Side-chain choices for a minibinder against a Gemella DnaD-domain protein

The target is a DnaD N-terminal domain-containing protein from Gemella, or possibly one domain of it. The binder is a 64-residue helical minibinder.

Target sequence: MININTNGLLIDTDFLMNYKKHNLSGEEALFLLQINYLTEQGKKLFSVNSFSAALDMTENEVFDKLNILLRKEVIKLSKDNRIYFTIFSNEGYYSLRELLKLVERVSSKVMTSKEIDIVTSWFDKKYTKAEIDEALSISTNINYVNGILNNKSIKEQNINYESDDNLGYDWFGR

Starting binder: MTEVEMYEAQARNLEVAIIGVMREQQFTRGGDGAYQAALEAEVQRLFDEYQRVERLLDAAEARQ

Modelled complex:
Amino acid sequence: MININTNGLLIDTDFLMNYKKHNLSGEEALFLLQINYLTEQGKKLFSVNSFSAALDMTENEVFDKLNILLRKEVIKLSKDNRIYFTIFSNEGYYSLRELLKLVERVSSKVMTSKEIDIVTSWFDKKYTKAEIDEALSISTNINYVNGILNNKSIKEQNINYESDDNLGYDWFGR
Amino acid sequence: MTEVEMYEAQARNLEVAIIGVMREQQFTRGGDGAYQAALEAEVQRLFDEYQRVERLLDAAEARQ
């Protein structure tokens, strides 16, 4: 049996279903996902030559597609040959200030110094916005969320939003 | 034309210009080194202008 998913891309469900709200054609949406993959969500510097080779496109076709995405404001380019993806809001990392404000808002309380140290450790360990958001959707108890993040090897459990059974394994009401 | 609309148009035109110069850089790579240096300088100038226009756009939007 061939496992076709060993090097796959996980796609944001909202984008997959709703990309037309950004005025993208299917071909343009595919190109956006392809360059998001090739740049590791914008973490790697890009080159037109490498996109051309990877996607079997001429360099002019690559430039034309980049220009289209720029005009539709779904990307920005930088001087240092980096692409910023403006519509994938869960990519990257929170700053410490953002993270502390997020956790205070979600937990509806003033954190103790021990709780601040715990949340600061999430920043120091480089948990992504997606990982943090998923863990916070499971619980607002900071110690419990810390346990979830530290045990990421079970993360395909599946994030269970308030007993919704959407992953086949429901640790909280299944 | 509003001030916001004017800066938005300038920003879009600068993006097109940046892509155009980058395209010329790729087309002429491996050629005259002085020409390549001039193209790089023009790309840097266009990015600097783009940043200036984006700041003006932000300010104009804040005044709405």
């Amino acid at each position: 049996m061939i496992n076709i998913n060993t090097n796959g891309l996980l796609i944001d469900t909202d984008f997959l279903m709703n990309y037309k709200k950004h005025n993208l054609s299917g071909e343009e949406a595919l190109f956006l996902l392809q360059i998001n993959y090739l740049t590791e969500q914008g973490k790697k510097l890009f080159s037109v030559n490498s996109f051309s080779a990877a996607l079997d496109m001429t360099e002019n076709e690559v430039f034309d597609k980049l220009n289209i995405l720029l005009r539709k404001e779904v990307i920005k380019l930088s001087k240092d040959n980096r692409i910023y993806f403006t519509i994938f809001s869960n990519e990257g990392y929170y700053s410490l200030r953002e993270l502390l404000k997020l956790v205070e808002r979600v937990s509806s309380k003033v954190m103790t110094s021990k709780e601040i140290d715990i949340v600061t450790s999430w920043f120091d360990k480089k948990y992504t916005k997606a990982e943090i958001d998923e863990a916070l959707s499971i619980s607002t108890n900071i110690n419990y969320v810390n346990g979830i993040l530290n045990n990421k090897s079970i993360k395909e459990q599946n994030i269970n939003y308030e007993s919704d059974d959407n992953l086949g394994y429901d640790w909280f009401g299944r | 034309m509003t001030e916001v609309e004017m800066y938005e148009a300038q920003a879009r035109n600068l993006e097109v210009a940046i892509i155009g110069v980058m395209r010329e850089q790729q087309f002429t790579r491996g050629g005259d080194g002085a020409y390549q240096a001039a193209l790089e300088a023009e790309v840097q100038r266009l990015f600097d202008e783009y940043q200036r226009v984006e700041r003006l756009l932000d300010a104009a939007e804040a005044r709405q």

The site spans a target helix, including Glu59, Asn60, Phe63, Asp64 and Leu70, and a neighboring stretch of loop and strand from Glu73 to Lys79. The binder's first helix lies along the target helix, while its second meets the strand.

All structures and binding effects described here are computed, not measured. Each variant mutates the baseline, meaning the best binder so far, and is compared with it.

1. Does Arg23→Met + Asp48→Leu make a worse binder than the starting design? Prediction: Yes, it binds far worse. In the baseline, binder Arg23 hydrogen-bonds to target Asn60, rests against Phe63 and forms a salt bridge with Asp64, while binder Asp48 pairs with target Lys79. Nonpolar replacements cannot supply those polar bonds, which may explain the loss. The variant has no reliable modelled placement, and neither mutation can be blamed alone.

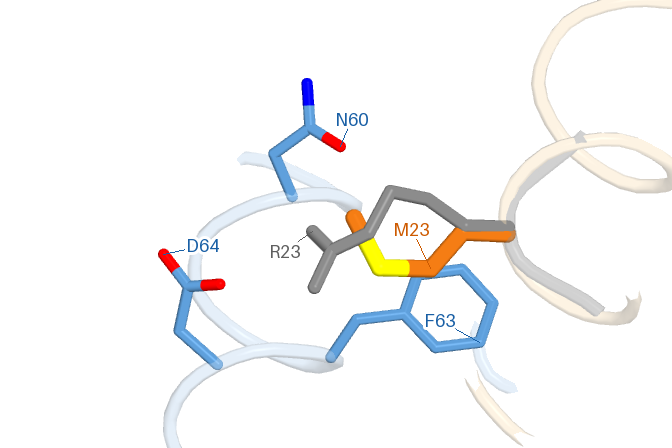
Arg23→Met is overlaid on the earlier pose, with the old side chain gray, the new one orange, and target Asn60, Phe63 and Asp64 blue. Dashes in these pictures mark polar contacts in a single prediction; the description keeps to bonds found in a majority of the models.

2. Is Arg12→Val + Gln26→His an upgrade for binding? Prediction: Yes, a large one. On the first helix, Val12 trades a salt bridge with target Glu73 for simple packing. His26 keeps glutamine's contact with target Phe63 and adds packing and a hydrogen bond to Glu59, which loses its salt bridge to binder Arg29. A polar ring plausibly suits this aromatic and acidic patch, though the credit cannot be divided. Both mutations enter the baseline.

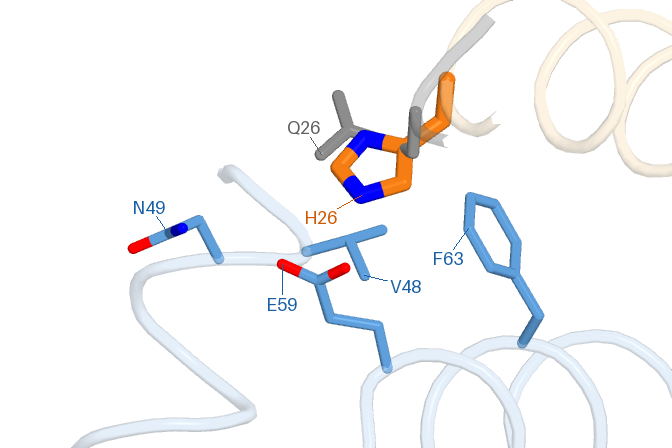
Gln26→His is shown with target Val48, Asn49, Glu59 and Phe63.

3. Is the interaction likely to be reinforced by Glu8→Arg + Ile19→Leu? Prediction: Yes, likely reinforced. Binder Arg8 reaches target Glu73, whereas Glu8 had no lasting partner. Leu19, midway along the first helix, keeps isoleucine's contacts with target Phe63, Leu66, Asn67 and Leu70 but lets go of Leu77 as the binder shifts. Better charge matching or a better-fitting shape could be responsible. Both mutations are carried forward.

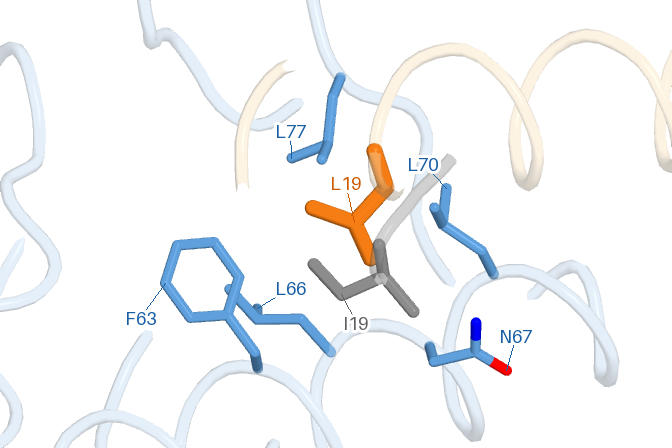
Ile19→Leu appears among target Phe63, Leu66, Asn67, Leu70 and Leu77.

4. Is binding preserved in the Gln51→Met + Glu54→Asp variant? Prediction: Yes, essentially preserved. On the second helix, neither glutamine nor methionine at position 51 steadily engages the target. Glu54 only grazes target Lys76, and the shorter aspartate loses that touch, so little seems to be at stake. The baseline stays.

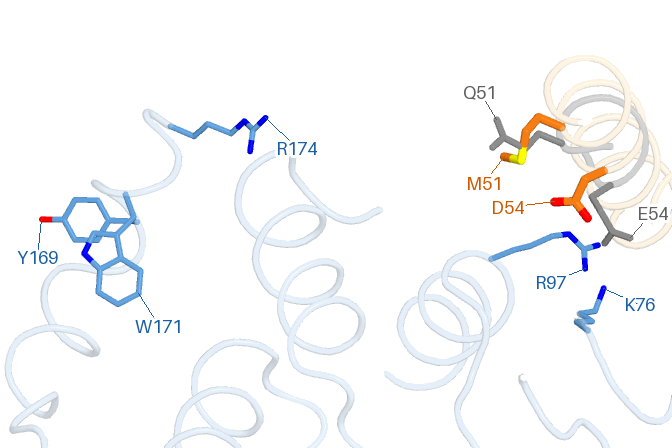
Gln51→Met + Glu54→Asp is drawn with target Lys76, Arg97, Tyr169, Trp171 and Arg174.

5. Is the binder worse after Glu15→Trp + Arg23→Ser? Prediction: Yes, it binds far worse. Binder Glu15 lies against target Leu70 and Phe172 and pairs with Lys76. Tryptophan may be too bulky there, and serine is probably too short to replace arginine's bonds to target Asn60 and Asp64. No dependable bound arrangement emerges to check either idea, and the pair is dropped.

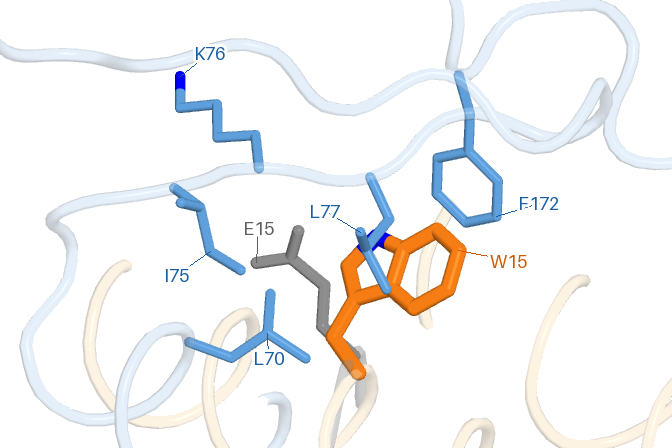
Glu15→Trp is shown near target Leu70, Lys76, Leu77 and Phe172.

6. Is Gln44→Asp an upgrade over the baseline? Prediction: No, it's a sideways move. This second-helix position exchanges a hydrogen bond to target Lys79 for a salt bridge. The cost of drawing charged groups out of water may cancel the added attraction. The binder keeps Gln44.

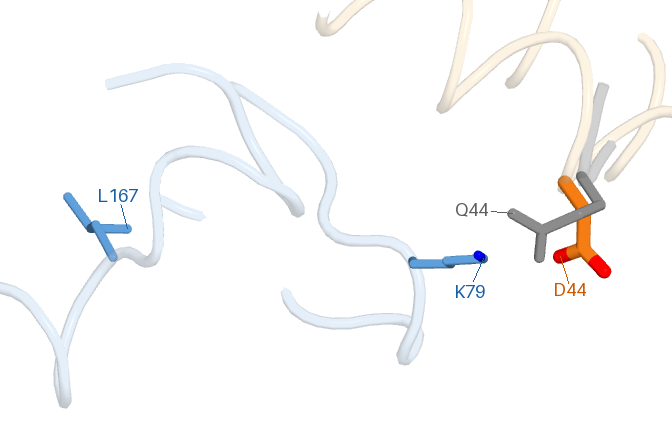
Gln44→Asp appears with target Lys79 and Leu167.

7. Is Val16→Asp + His26→Phe likely to reinforce the interaction? Prediction: No, it likely undermines it severely. Binder Asp16 adds a salt bridge to target Arg71, which valine simply leaned on, and a hydrogen bond to Asn67. Phe26 gains contact with target Val48 but lacks histidine's hydrogen bond to Glu59, and the binder shifts. That missing bond or partial burial of aspartate could be costly, but the contacts do not explain so large a drop. Neither mutation is kept.

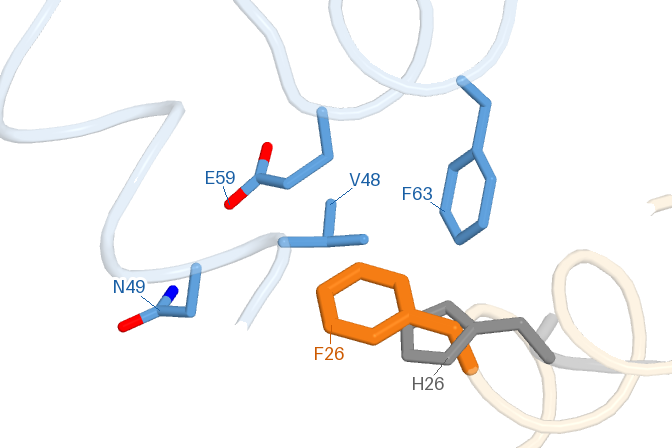
His26→Phe is drawn beside target Val48, Asn49, Glu59 and Phe63.

8. Is binding preserved with Glu15→Val + Arg23→Met? Prediction: No, it's greatly reduced. The binder docks differently: position 15 moves from around target Leu70 and Lys76 to Phe46, Val48 and Phe63, while position 23 leaves target Asn60 and Asp64 for Leu70 and Arg71. This suggests that the lost polar side chains help orient the first helix. The baseline is unchanged.

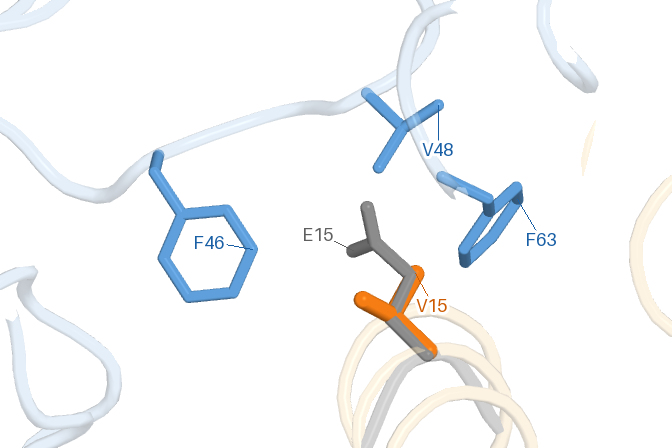
Glu15→Val is shown with target Phe46, Val48 and Phe63, the old binder overlaid on the new pose.

9. Does Glu15→Gln make a worse binder than the baseline? Prediction: No, it binds better. Gln15 gives up the salt bridge to target Lys76 but nestles against Leu70, Lys76 and Leu77 and hydrogen-bonds to the Leu77 backbone. A neutral amide, able to donate as well as accept hydrogen bonds, may suit this strand better than a charge. Binder Leu19 and Phe47 also regain target Leu77, and binder Asp48 pairs with target Lys79 again. Gln15 joins the baseline.

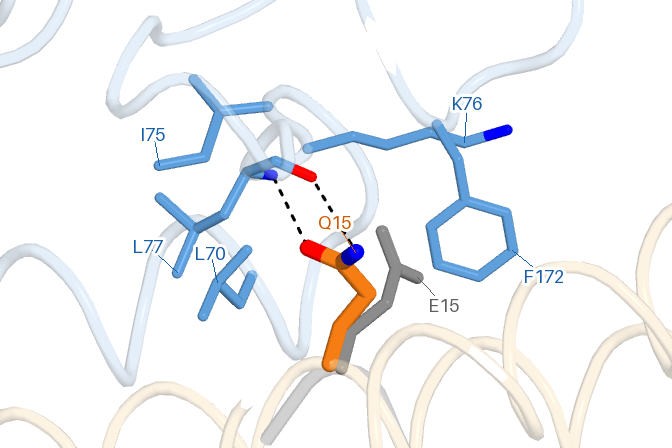
Glu15→Gln appears with target Leu70, Ile75, Lys76, Leu77 and Phe172.

10. Is Phe27→Tyr an upgrade for binding? Prediction: No, it's about level. Late in the first helix, Phe27 covers target Glu59, Asn60 and Phe63. Tyrosine hydrogen-bonds to Asn60 but loses Glu59, and binder Arg23 loses its bond to the target's Asn60 backbone. The gains and losses may offset each other, and Phe27 stays.

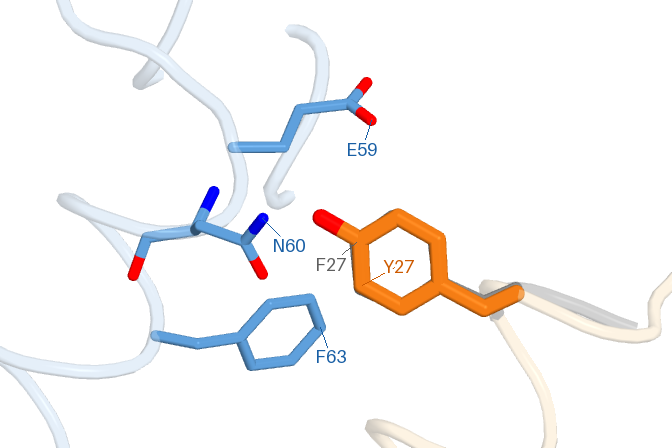
Phe27→Tyr is drawn with target Glu59, Asn60 and Phe63, the old binder superimposed on the new pose.

11. Is the interaction likely to be strengthened by Tyr50→Arg? Prediction: No, likely left as is. On the second helix, Tyr50 only brushes target Lys76, whereas arginine hydrogen-bonds to the Leu77 backbone. However, binder Gln15 loses its packing against that leucine, and binder Arg23 its bond to the backbone of target Asn60, perhaps evening the balance. Tyr50 is retained.

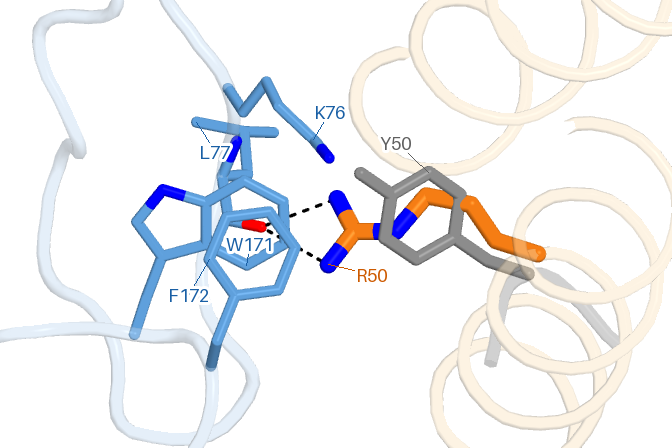
Tyr50→Arg is shown with target Lys76, Leu77, Trp171 and Phe172.

12. Does binding hold up in the Gln15→Glu + Phe27→Val variant? Prediction: No, it's sharply reduced. Binder Glu15 still bonds to the backbone of target Leu77 but no longer packs against that residue. The small Val27 loses the ring's hold on target Glu59, Asn60 and Phe63. Variant 9 already favors glutamine at position 15, and removing the ring probably adds to the cost. Both mutations are discarded.

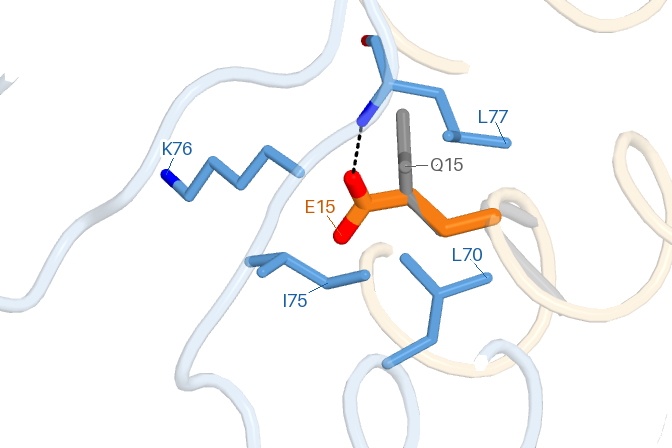
Gln15→Glu appears beside target Leu70, Ile75, Lys76 and Leu77.

13. Is the binder worse after Gln44→Glu? Prediction: No, it binds about the same. Both side chains merely skim target Lys79. As with aspartate earlier, a negative charge here seems to offer little, so the baseline stands.

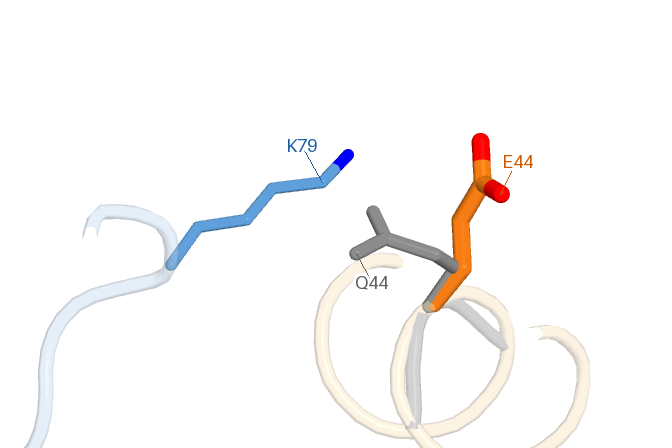
Gln44→Glu is drawn with target Lys79, the old binder placed on the new pose.

14. Is Arg23→Ile + Gln44→Glu an upgrade over the baseline? Prediction: No, it's a downgrade. Binder Ile23 still touches target Phe63 but cannot make arginine's bonds to Asn60 and Asp64. The binder shifts, and its Glu44 forms a salt bridge with target Lys79. Because Gln44→Glu alone is neutral, losing arginine is the likely cause. Neither mutation is adopted.

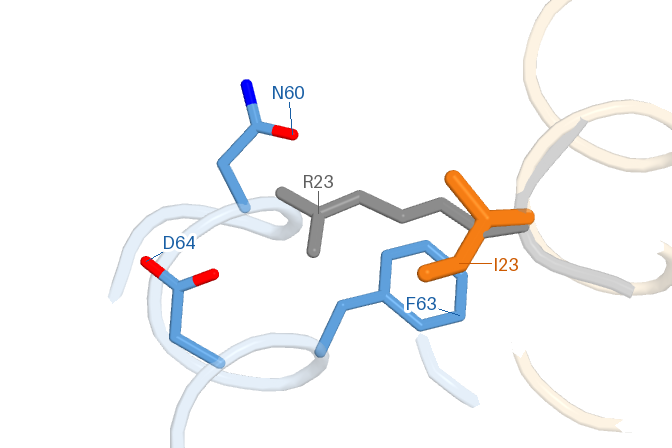
Arg23→Ile is shown with target Asn60, Phe63 and Asp64.

15. Is the interaction likely to be reinforced by Met22→Arg + Phe27→Leu? Prediction: No, likely undermined. Binder Arg22 replaces methionine's faint contacts with a hydrogen bond to the backbone of target Lys79, while Leu27 retains only a glancing touch on target Asn60. The binder shifts, and its Leu19 and Phe47 leave target Leu77. Either the lost ring or the new arginine could drive this, and the baseline remains.

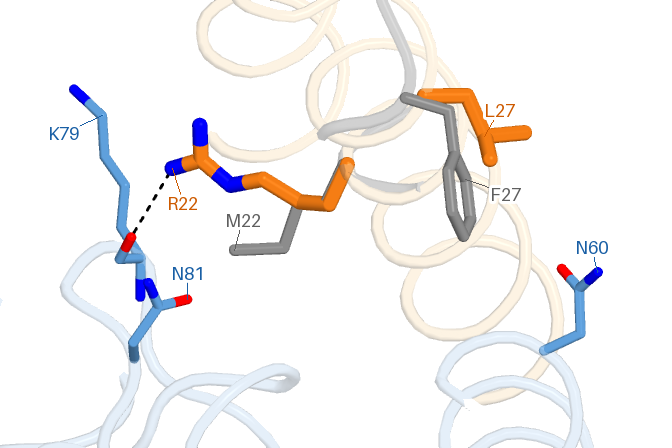
Met22→Arg + Phe27→Leu appears with target Asn60, Lys79 and Asn81, the old binder overlaid on the new pose.

16. Is binding preserved in the Phe47→Thr + Gln51→Met variant? Prediction: Yes, essentially preserved. Binder Phe47 spans target Leu77, Ser78 and Lys79, whereas threonine reaches only Lys79, and Met51 loses glutamine's contact with target Phe172. A shift brings binder Val43 against target Lys79, which may compensate. With no clear gain, the variant is set aside.

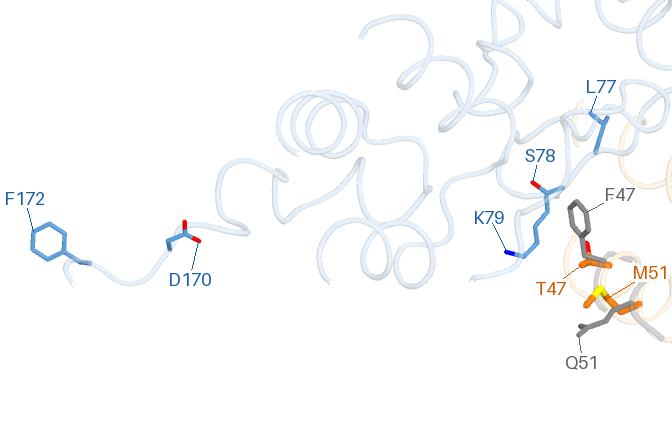
Phe47→Thr + Gln51→Met is drawn with target Leu77, Ser78, Lys79, Asp170 and Phe172.

17. Does Arg8→Glu make a worse binder than the baseline? Prediction: No, it binds about the same. Restoring glutamate removes this position's contact with target Glu73 at no evident cost. That points to Ile19→Leu as the likelier source of the gain in variant 3, although the baseline has since changed at position 15. Arg8 stays.

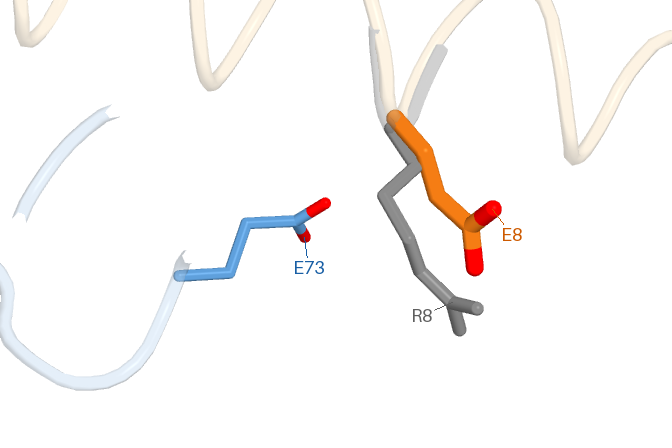
Arg8→Glu is shown beside target Glu73.

The best design overall is variant 9, which carries Glu8→Arg + Arg12→Val + Glu15→Gln + Ile19→Leu + Gln26→His. It is predicted to bind far better than the start, with a confidently modelled interface.

Final binder: MTEVEMYRAQAVNLQVAILGVMREQHFTRGGDGAYQAALEAEVQRLFDEYQRVERLLDAAEARQ

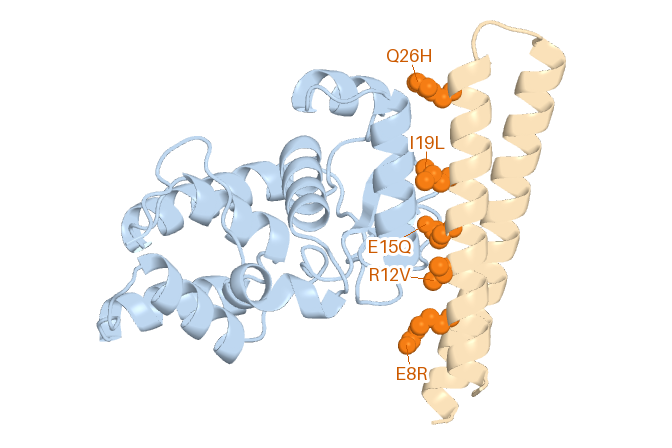
The whole final complex shows the target in pale blue and the binder in pale orange, with side chains that differ from the start as orange spheres.

What does this target want from a binder? The predictions favor an interface carried by the first helix. At binder position 23 they favor arginine, which combines packing against target Phe63 with polar bonds to Asn60 and Asp64. At position 15 they favor neutral glutamine, bonded to the backbone of target Leu77. Leucine appears to suit position 19, amid the target's Phe63, Leu66 and Leu70, and position 27 does best with an aromatic ring, either phenylalanine or tyrosine. Binder His26, facing target Glu59, and Val12 and Val16 belong to the favored combination, though none is tested alone.

The predictions are more permissive at binder position 8 and at second-helix positions 44, 47, 50, 51 and 54, where the mutations tried make little difference in themselves. They argue against replacing Arg23, returning a negative charge to position 15 or putting a smaller aliphatic side chain at 27, and against combining Asp16 with Phe26. An extra salt bridge or hydrogen bond is not, on its own, a reason to expect tighter binding.